Scientist: The binder covers a largely helical face of a bacterial homeodomain, a phBC6A51-type domain-containing protein. That surface mixes acidic and basic side chains with exposed tyrosines.

The target sequence is: MFIREGLKNKKTKINICNYLRGGLYKKDAAIMAGISEKTFYRWVEEDDSFDSQVEASILEYKHSLIQTLNLNAEKNGMLALQILKIRWPKEWTQPQD

The starting antibody Fv is: VH: EVQLVESGGGLVQPKGSLKLSCAASGFIFGLKIMNWVRQAPGKGLEWVARILTDGPLTVTYYADSVKDRFTISRDDSQSMLYLQMNNLKTEDTAMYYCVRSGRSYWGQGTSVTVSS VL: DIQMTQSPASLSASVGETVTITCRASGNIDNRLAWFQQKQGKSPQLLVYNANKLLDGVPSRFSGSGSGTQYSLKINSLQPEDFGSYYCQHYDLDSWTFGGGTKLEIK

Computed backbone of the complex, before any changes:
Amino acid sequence: MFIREGLKNKKTKINICNYLRGGLYKKDAAIMAGISEKTFYRWVEEDDSFDSQVEASILEYKHSLIQTLNLNAEKNGMLALQILKIRWPKEWTQPQD
Amino acid sequence: EVQLVESGGGLVQPKGSLKLSCAASGFIFGLKIMNWVRQAPGKGLEWVARILTDGPLTVTYYADSVKDRFTISRDDSQSMLYLQMNNLKTEDTAMYYCVRSGRSYWGQGTSVTVSS
Amino acid sequence: DIQMTQSPASLSASVGETVTITCRASGNIDNRLAWFQQKQGKSPQLLVYNANKLLDGVPSRFSGSGSGTQYSLKINSLQPEDFGSYYCQHYDLDSWTFGGGTKLEIK
């Protein structure tokens, strides 16, 4: 019934976000959570809270990768320089005139 | 705040080409589906094309009226949406809007006139 | 290939009246329908999505209804700022389809 469908959808949306935090692409996260790509993008378009959670989940994954890079940069000056160039390009990628 | 600013419209002859641009700001551009919608003078709205990106995957969809003539593309690092229009016809004369899916944010449009 | 048939094409009404605009889809669209308002010289603005969900900030005198292939936008107690063009839109992953539009004019 209507209420049961809403609860299943809420749980499915949480599962999608967990897959996204693990690094799955949106299409694969939707499939793993048991819905079509069509349904996933419908929910993103219609549910602003879910759209925000999807964005946050993807950014959490990105943030975890950046943290991994930072840990490795402690032992590698070239990796640290690459991170500085990505984060502060105006300071580290433009030679002084 | 979300802003979409189109440019590149103008007067062009039939069978000519034109490239439209849309500069986006106020949101994470690469995470949103982007569209072009057009409106002929005094007429209704017509969807033209859309593009989505999911990691390395880029997917595009086109209205039948523009298929094989128009190409939608994006540069997520610069938050730019593009529409390459080739083999233009007088029926392509319209205001062209850059539109984000989800809450349907629209730019102010750029005008294209295809006239002999 | 969903076609959207919107009616009426034009409509004259007075301030304070209630009007209804309809949209018929060529097949079941499962409430994947939006309503837009376009004032002269401006970009369209979203009013309703998912057939009956009002966007935040849209006055409560607007309401959407319908299911399956038949949908309506109702505007209660028209105000001067409500005159303009209205469009229904079917949305899906691979396409958008707009209705032909309804021009709402002051009587």

Colleague: Structures and binding effects here are all predicted from modelled interfaces, not measured. H: and L: mark the binder's heavy and light chains, and unprefixed residues are the target's. Numbering is sequential along each chain, rather than following an antibody scheme.

Scientist: Would H:Ile33→Ser, in CDR-H1, outcompete the starting design?

Colleague: Yes, it is predicted to. Isoleucine rests against Tyr41, whereas serine only grazes it. Less contact doesn't explain a gain, though a smaller residue may let its neighbours settle better. This becomes the best design so far, and each variant builds on whichever design holds that place.

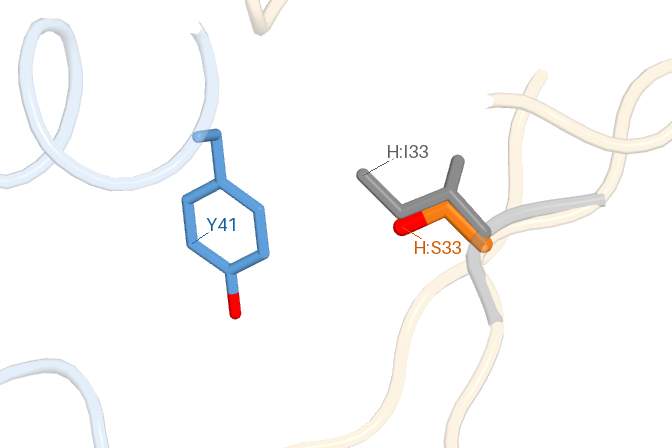
H:Ile33→Ser beside Tyr41, with the old side chain gray, the new one orange and the target blue. In every panel, a dashed line is a polar contact in that particular model; the text follows the consensus of the predictions, so the two can differ.

Scientist: Consider H:Gly55→Val, in CDR-H2. Does it raise, lower or preserve binding?

Colleague: It lowers predicted binding sharply. Glycine only brushes Tyr25 and Arg87, and valine only Tyr25, but the neighbours suffer. H:Thr53 and H:Asp54 lose backbone-mediated hydrogen bonds to Lys26, and H:Asp54 comes off Tyr25. The loop probably needs a shape that glycine adopts more easily.

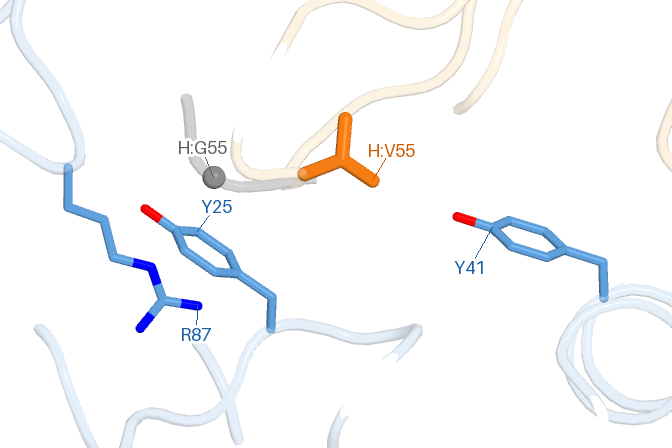
H:Gly55→Val with Tyr25, Tyr41 and Arg87.

Scientist: Does H:Arg50→Met, also in CDR-H2, bind more tightly or more loosely than the best design so far?

Colleague: Much more loosely, in the model. Arginine makes only glancing contact with Glu45, and methionine makes no lasting target contact. That hardly accounts for the drop, but positive charge near this acidic patch may matter even without close pairing.

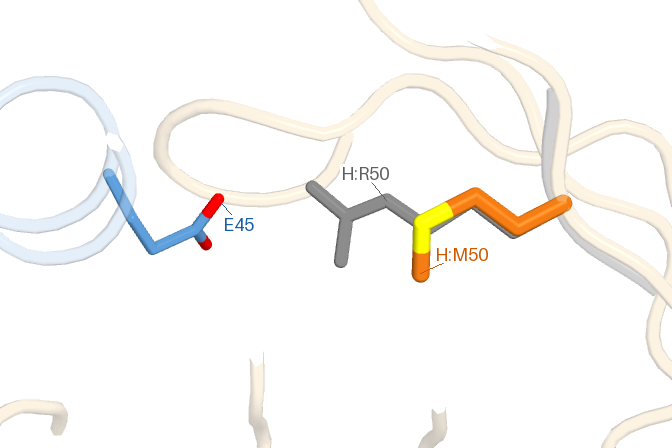
H:Arg50→Met near Glu45.

Scientist: Does L:Leu93→Phe, in CDR-L3, help or hurt?

Colleague: It is predicted to hurt. Leucine nestles against Glu37, Lys38 and Tyr41, and phenylalanine gives up Glu37. Elsewhere, L:Asp30 loses its bonds to Arg42 and L:Tyr49 leaves Glu46. New contacts appear, including salt bridges from H:Arg50 to Glu45 and L:Asp92 to Arg42, but the ring seems to shift the fit unfavorably overall.

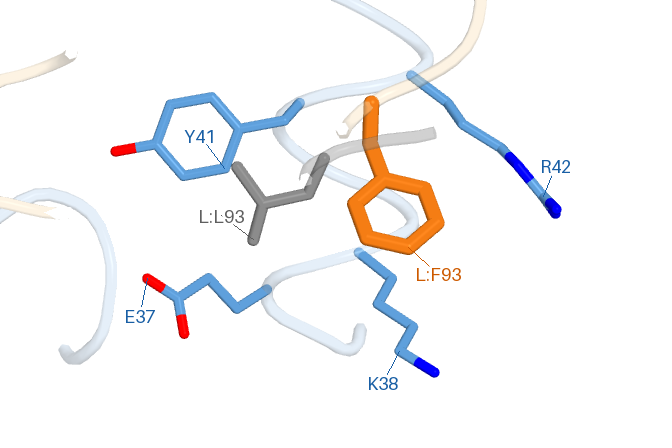
L:Leu93→Phe with Glu37, Lys38, Tyr41 and Arg42.

Scientist: Would L:Asn31→Ser, in CDR-L1, beat the best design so far?

Colleague: Plausibly not; the prediction has them evenly matched. Both small polar residues just skim Arg42 and Glu46, so little seems to be at stake. Asparagine stays.

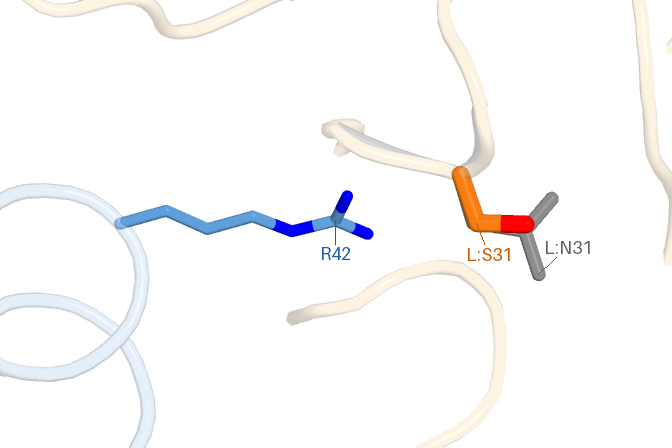
L:Asn31→Ser near Arg42.

Scientist: Take L:Asp92→Tyr, in CDR-L3. What happens to binding?

Colleague: It is expected to fall steeply. Aspartate forms a salt bridge with Lys38, and with tyrosine the model cannot place the binder reliably. Trading that charge for a bulky neutral ring likely removes an anchor.

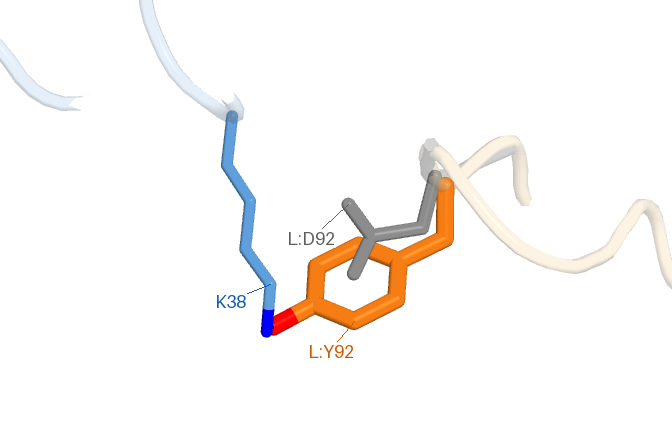
L:Asp92→Tyr near Lys38.

Scientist: Is binding tighter or looser with H:Gly102→Tyr in CDR-H3 and L:Asn31→Phe together?

Colleague: Looser, by prediction. H:Tyr102 keeps glycine's backbone hydrogen bond to Glu45 and adds packing there. L:Phe31 still skims Arg42 but no longer Glu46. Those contacts don't explain the loss, and neither swap can be blamed alone.

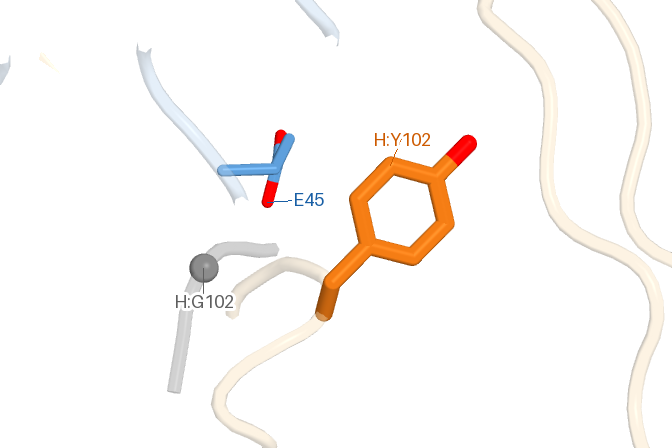
H:Gly102→Tyr beside Glu45.

Scientist: Does L:Asp94→Leu, in CDR-L3, help or hurt?

Colleague: It hurts badly in the model. This aspartate also pairs with Lys38, and leucine leaves the binding arrangement uncertain. The lysine appears to favor an acidic partner on each side of L:Leu93.

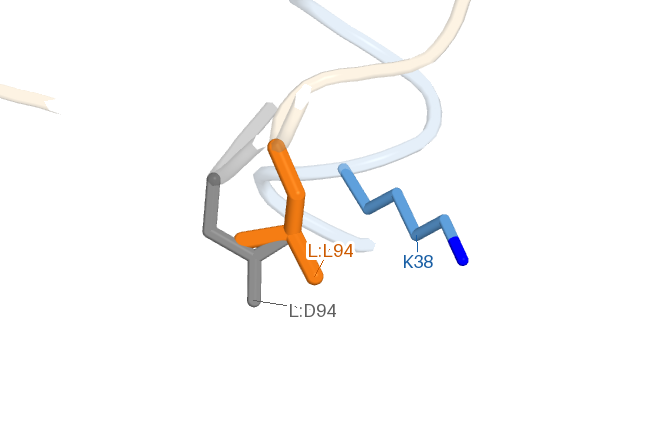
L:Asp94→Leu near Lys38.

Scientist: Would H:Leu52→Met, in CDR-H2, outcompete the best design so far?

Colleague: No, it is predicted to lose. Both residues lie against Tyr41, but leucine's compact, branched shape may suit the ring better than a flexible chain. L:Arg32 also ends up near Lys38, a potentially repulsive pairing.

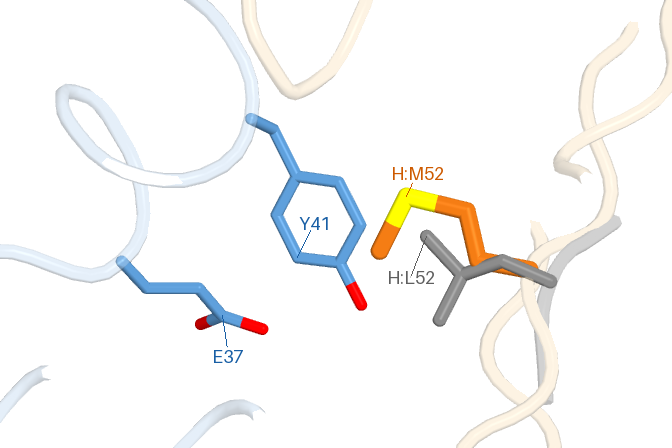
H:Leu52→Met with Glu37 and Tyr41.

Scientist: Consider H:Pro56→Ile, in the same loop. Does binding rise, fall or hold?

Colleague: Predicted binding falls a long way. Proline sits against Tyr25, while the isoleucine variant has no dependable modelled placement. Both are nonpolar, so proline's ring shape and backbone restraint are probably what count.

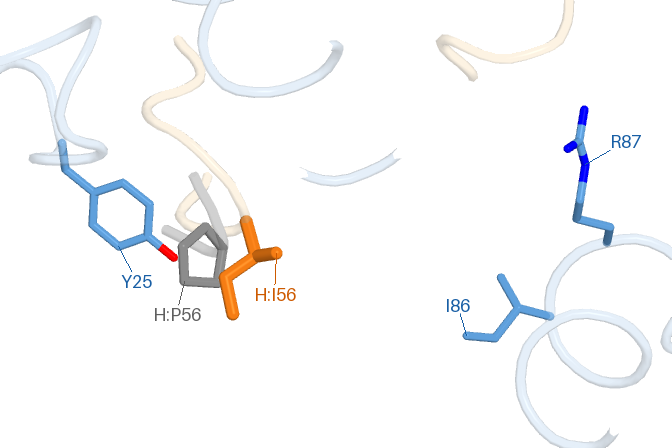
H:Pro56→Ile with Tyr25, Ile86 and Arg87.

Scientist: Does H:Arg103→Gly, in CDR-H3, tighten or loosen binding?

Colleague: It is expected to loosen it greatly. Arginine lies against Asp48 and forms a salt bridge with it. With glycine, the model is unsure how the partners meet. Lost charge, lost packing and a floppier loop could all contribute.

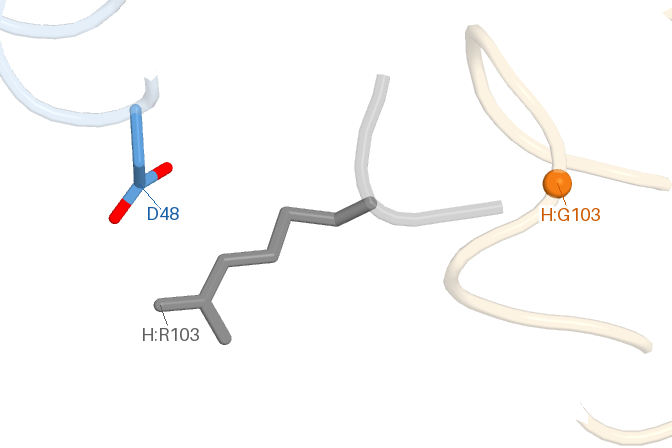
H:Arg103→Gly near Asp48.

Scientist: Do H:Gly102→His and L:Asp92→Asn together help or hurt?

Colleague: They are predicted to hurt. Histidine replaces the backbone bond to Glu45 with packing on Glu45 and Asp51 and a hydrogen bond to Asp48. Asparagine touches Lys38 but cannot form the salt bridge. H:Arg50 gains a bridge to Glu45, while L:Tyr91 slips off that residue. Lost charge at L:92 would fit the earlier tyrosine result, but these swaps aren't separable.

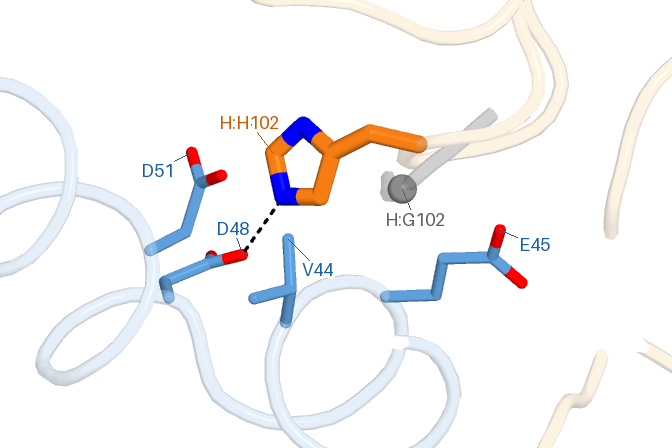
H:Gly102→His with Val44, Glu45, Asp48 and Asp51.

Scientist: Would H:Lys32→His in CDR-H1, with L:Tyr91→Trp in CDR-L3, beat the best design so far?

Colleague: No, the prediction puts it far behind. Lysine forms salt bridges with Asp51 and Glu55, while tyrosine lies against Glu45 and Glu46 and hydrogen-bonds to the latter. The variant yields no trustworthy arrangement. Histidine is mostly neutral and tryptophan lacks the hydroxyl, so either could be responsible.

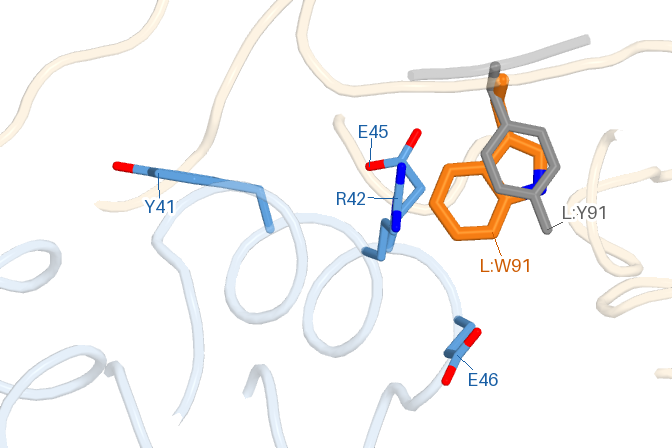
L:Tyr91→Trp with Tyr41, Arg42, Glu45 and Glu46.

Scientist: Take H:Leu52→Gln. Does it raise, lower or preserve binding?

Colleague: It lowers predicted binding. Glutamine still meets Tyr41, and H:Ile28 even gains contact with Glu55 and Leu59. As with methionine, an unbranched stem seems a poorer match for the ring than leucine.

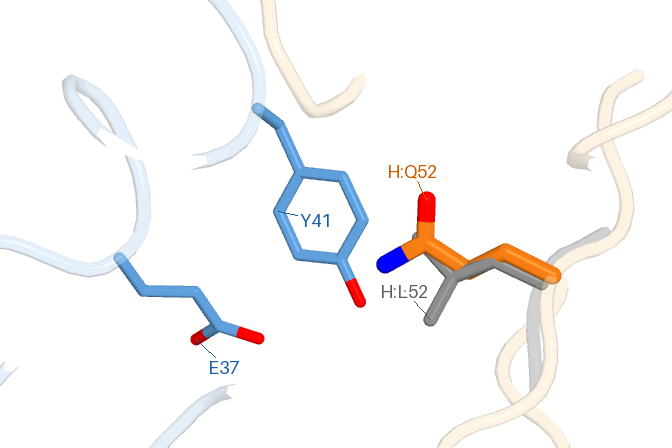
H:Leu52→Gln with Glu37 and Tyr41.

Scientist: Does L:Arg32→Tyr, in CDR-L1, bind more tightly or more loosely?

Colleague: More tightly, in the model. The old arginine presses against Arg42, positive against positive. Tyrosine keeps that packing, reaches Glu46 and hydrogen-bonds to Trp43. L:Asn50 moves its hydrogen bond from Arg42 to Glu46, and L:Tyr91 gains contact with Arg42. Relief of repulsion probably helps outweigh the costs: L:Asp30 loses its bonds to Arg42, and H:Asp54 approaches the like-charged Glu37. This is now the best design so far.

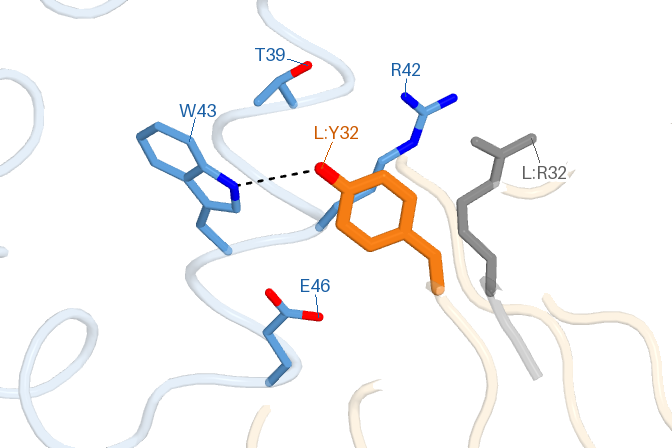
L:Arg32→Tyr with Thr39, Arg42, Trp43 and Glu46.

Scientist: Do L:Tyr49→Arg in the framework and L:Asn50→His in CDR-L2 help or hurt?

Colleague: Together they are predicted to help. Arginine keeps tyrosine's contact with Glu46, adding a salt bridge to Asp48 and a hydrogen bond to the Glu45 backbone. Histidine preserves asparagine's packing and hydrogen bond at Glu46. L:Trp96 gains a hydrogen bond to Glu45, while L:Tyr91 leaves Arg42. Positive charge plausibly suits this acidic stretch, though neither swap can take sole credit. Both are kept.

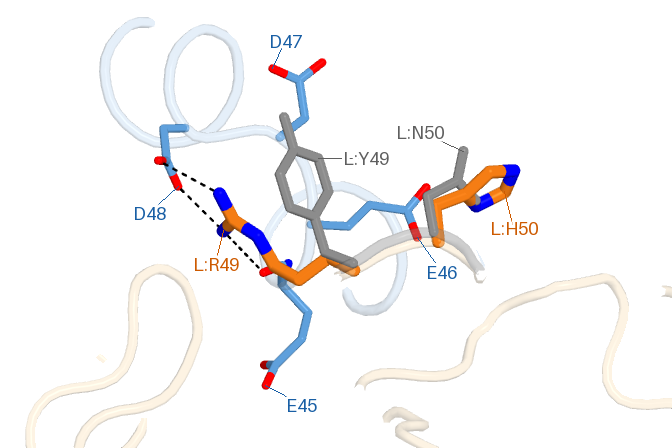
L:Tyr49→Arg and L:Asn50→His with Glu45, Glu46, Asp47 and Asp48.

Scientist: Which design is best overall?

Colleague: That one, carrying H:Ile33→Ser, L:Arg32→Tyr, L:Tyr49→Arg and L:Asn50→His. Its predicted binding is far better than the starting design's, and its interface is modelled with confidence.

Its sequence is: VH: EVQLVESGGGLVQPKGSLKLSCAASGFIFGLKSMNWVRQAPGKGLEWVARILTDGPLTVTYYADSVKDRFTISRDDSQSMLYLQMNNLKTEDTAMYYCVRSGRSYWGQGTSVTVSS VL: DIQMTQSPASLSASVGETVTITCRASGNIDNYLAWFQQKQGKSPQLLVRHANKLLDGVPSRFSGSGSGTQYSLKINSLQPEDFGSYYCQHYDLDSWTFGGGTKLEIK

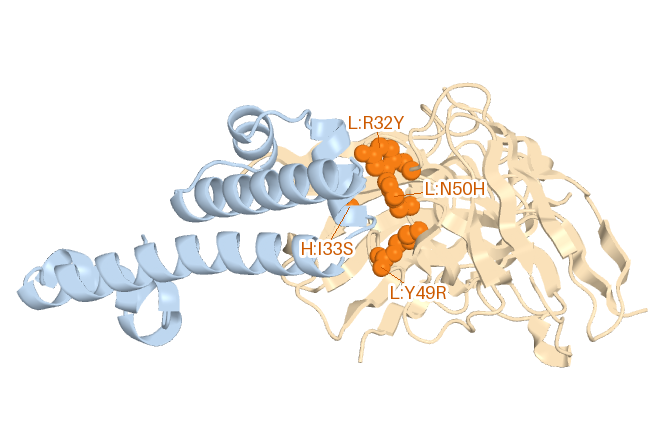
The whole final complex, with the target pale blue, the binder pale orange and side chains that differ from the start as orange spheres.

Scientist: What does this target want from a binder?

Colleague: The predictions favor matching charges patch by patch. Lys38 takes acids at L:92 and L:94, and Arg42 takes L:Asp92 and a neutral tyrosine at L:32. The acidic side suits bases, with H:Lys32 at Asp51 and Glu55, and L:Arg49 at Asp48. H:Arg50 and H:Arg103 also look worth keeping, although neither shows a steady contact in the final model.

Around Glu45 and Glu46, hydrogen bonds come from L:His50, L:Tyr91, L:Trp96 and the H:Gly102 backbone. Tyr41 favors leucines at H:52 and L:93, with serine preferred to isoleucine at H:33. Near Tyr25 and Lys26, H:Gly55 and H:Pro56 seem to shape the loop that presents H:Thr53 and H:Asp54.

The predictions argue against placing positive charge beside Arg42, removing the acids at Lys38, disturbing that glycine–proline pair, or assuming that a bigger side chain with more contact means a better fit.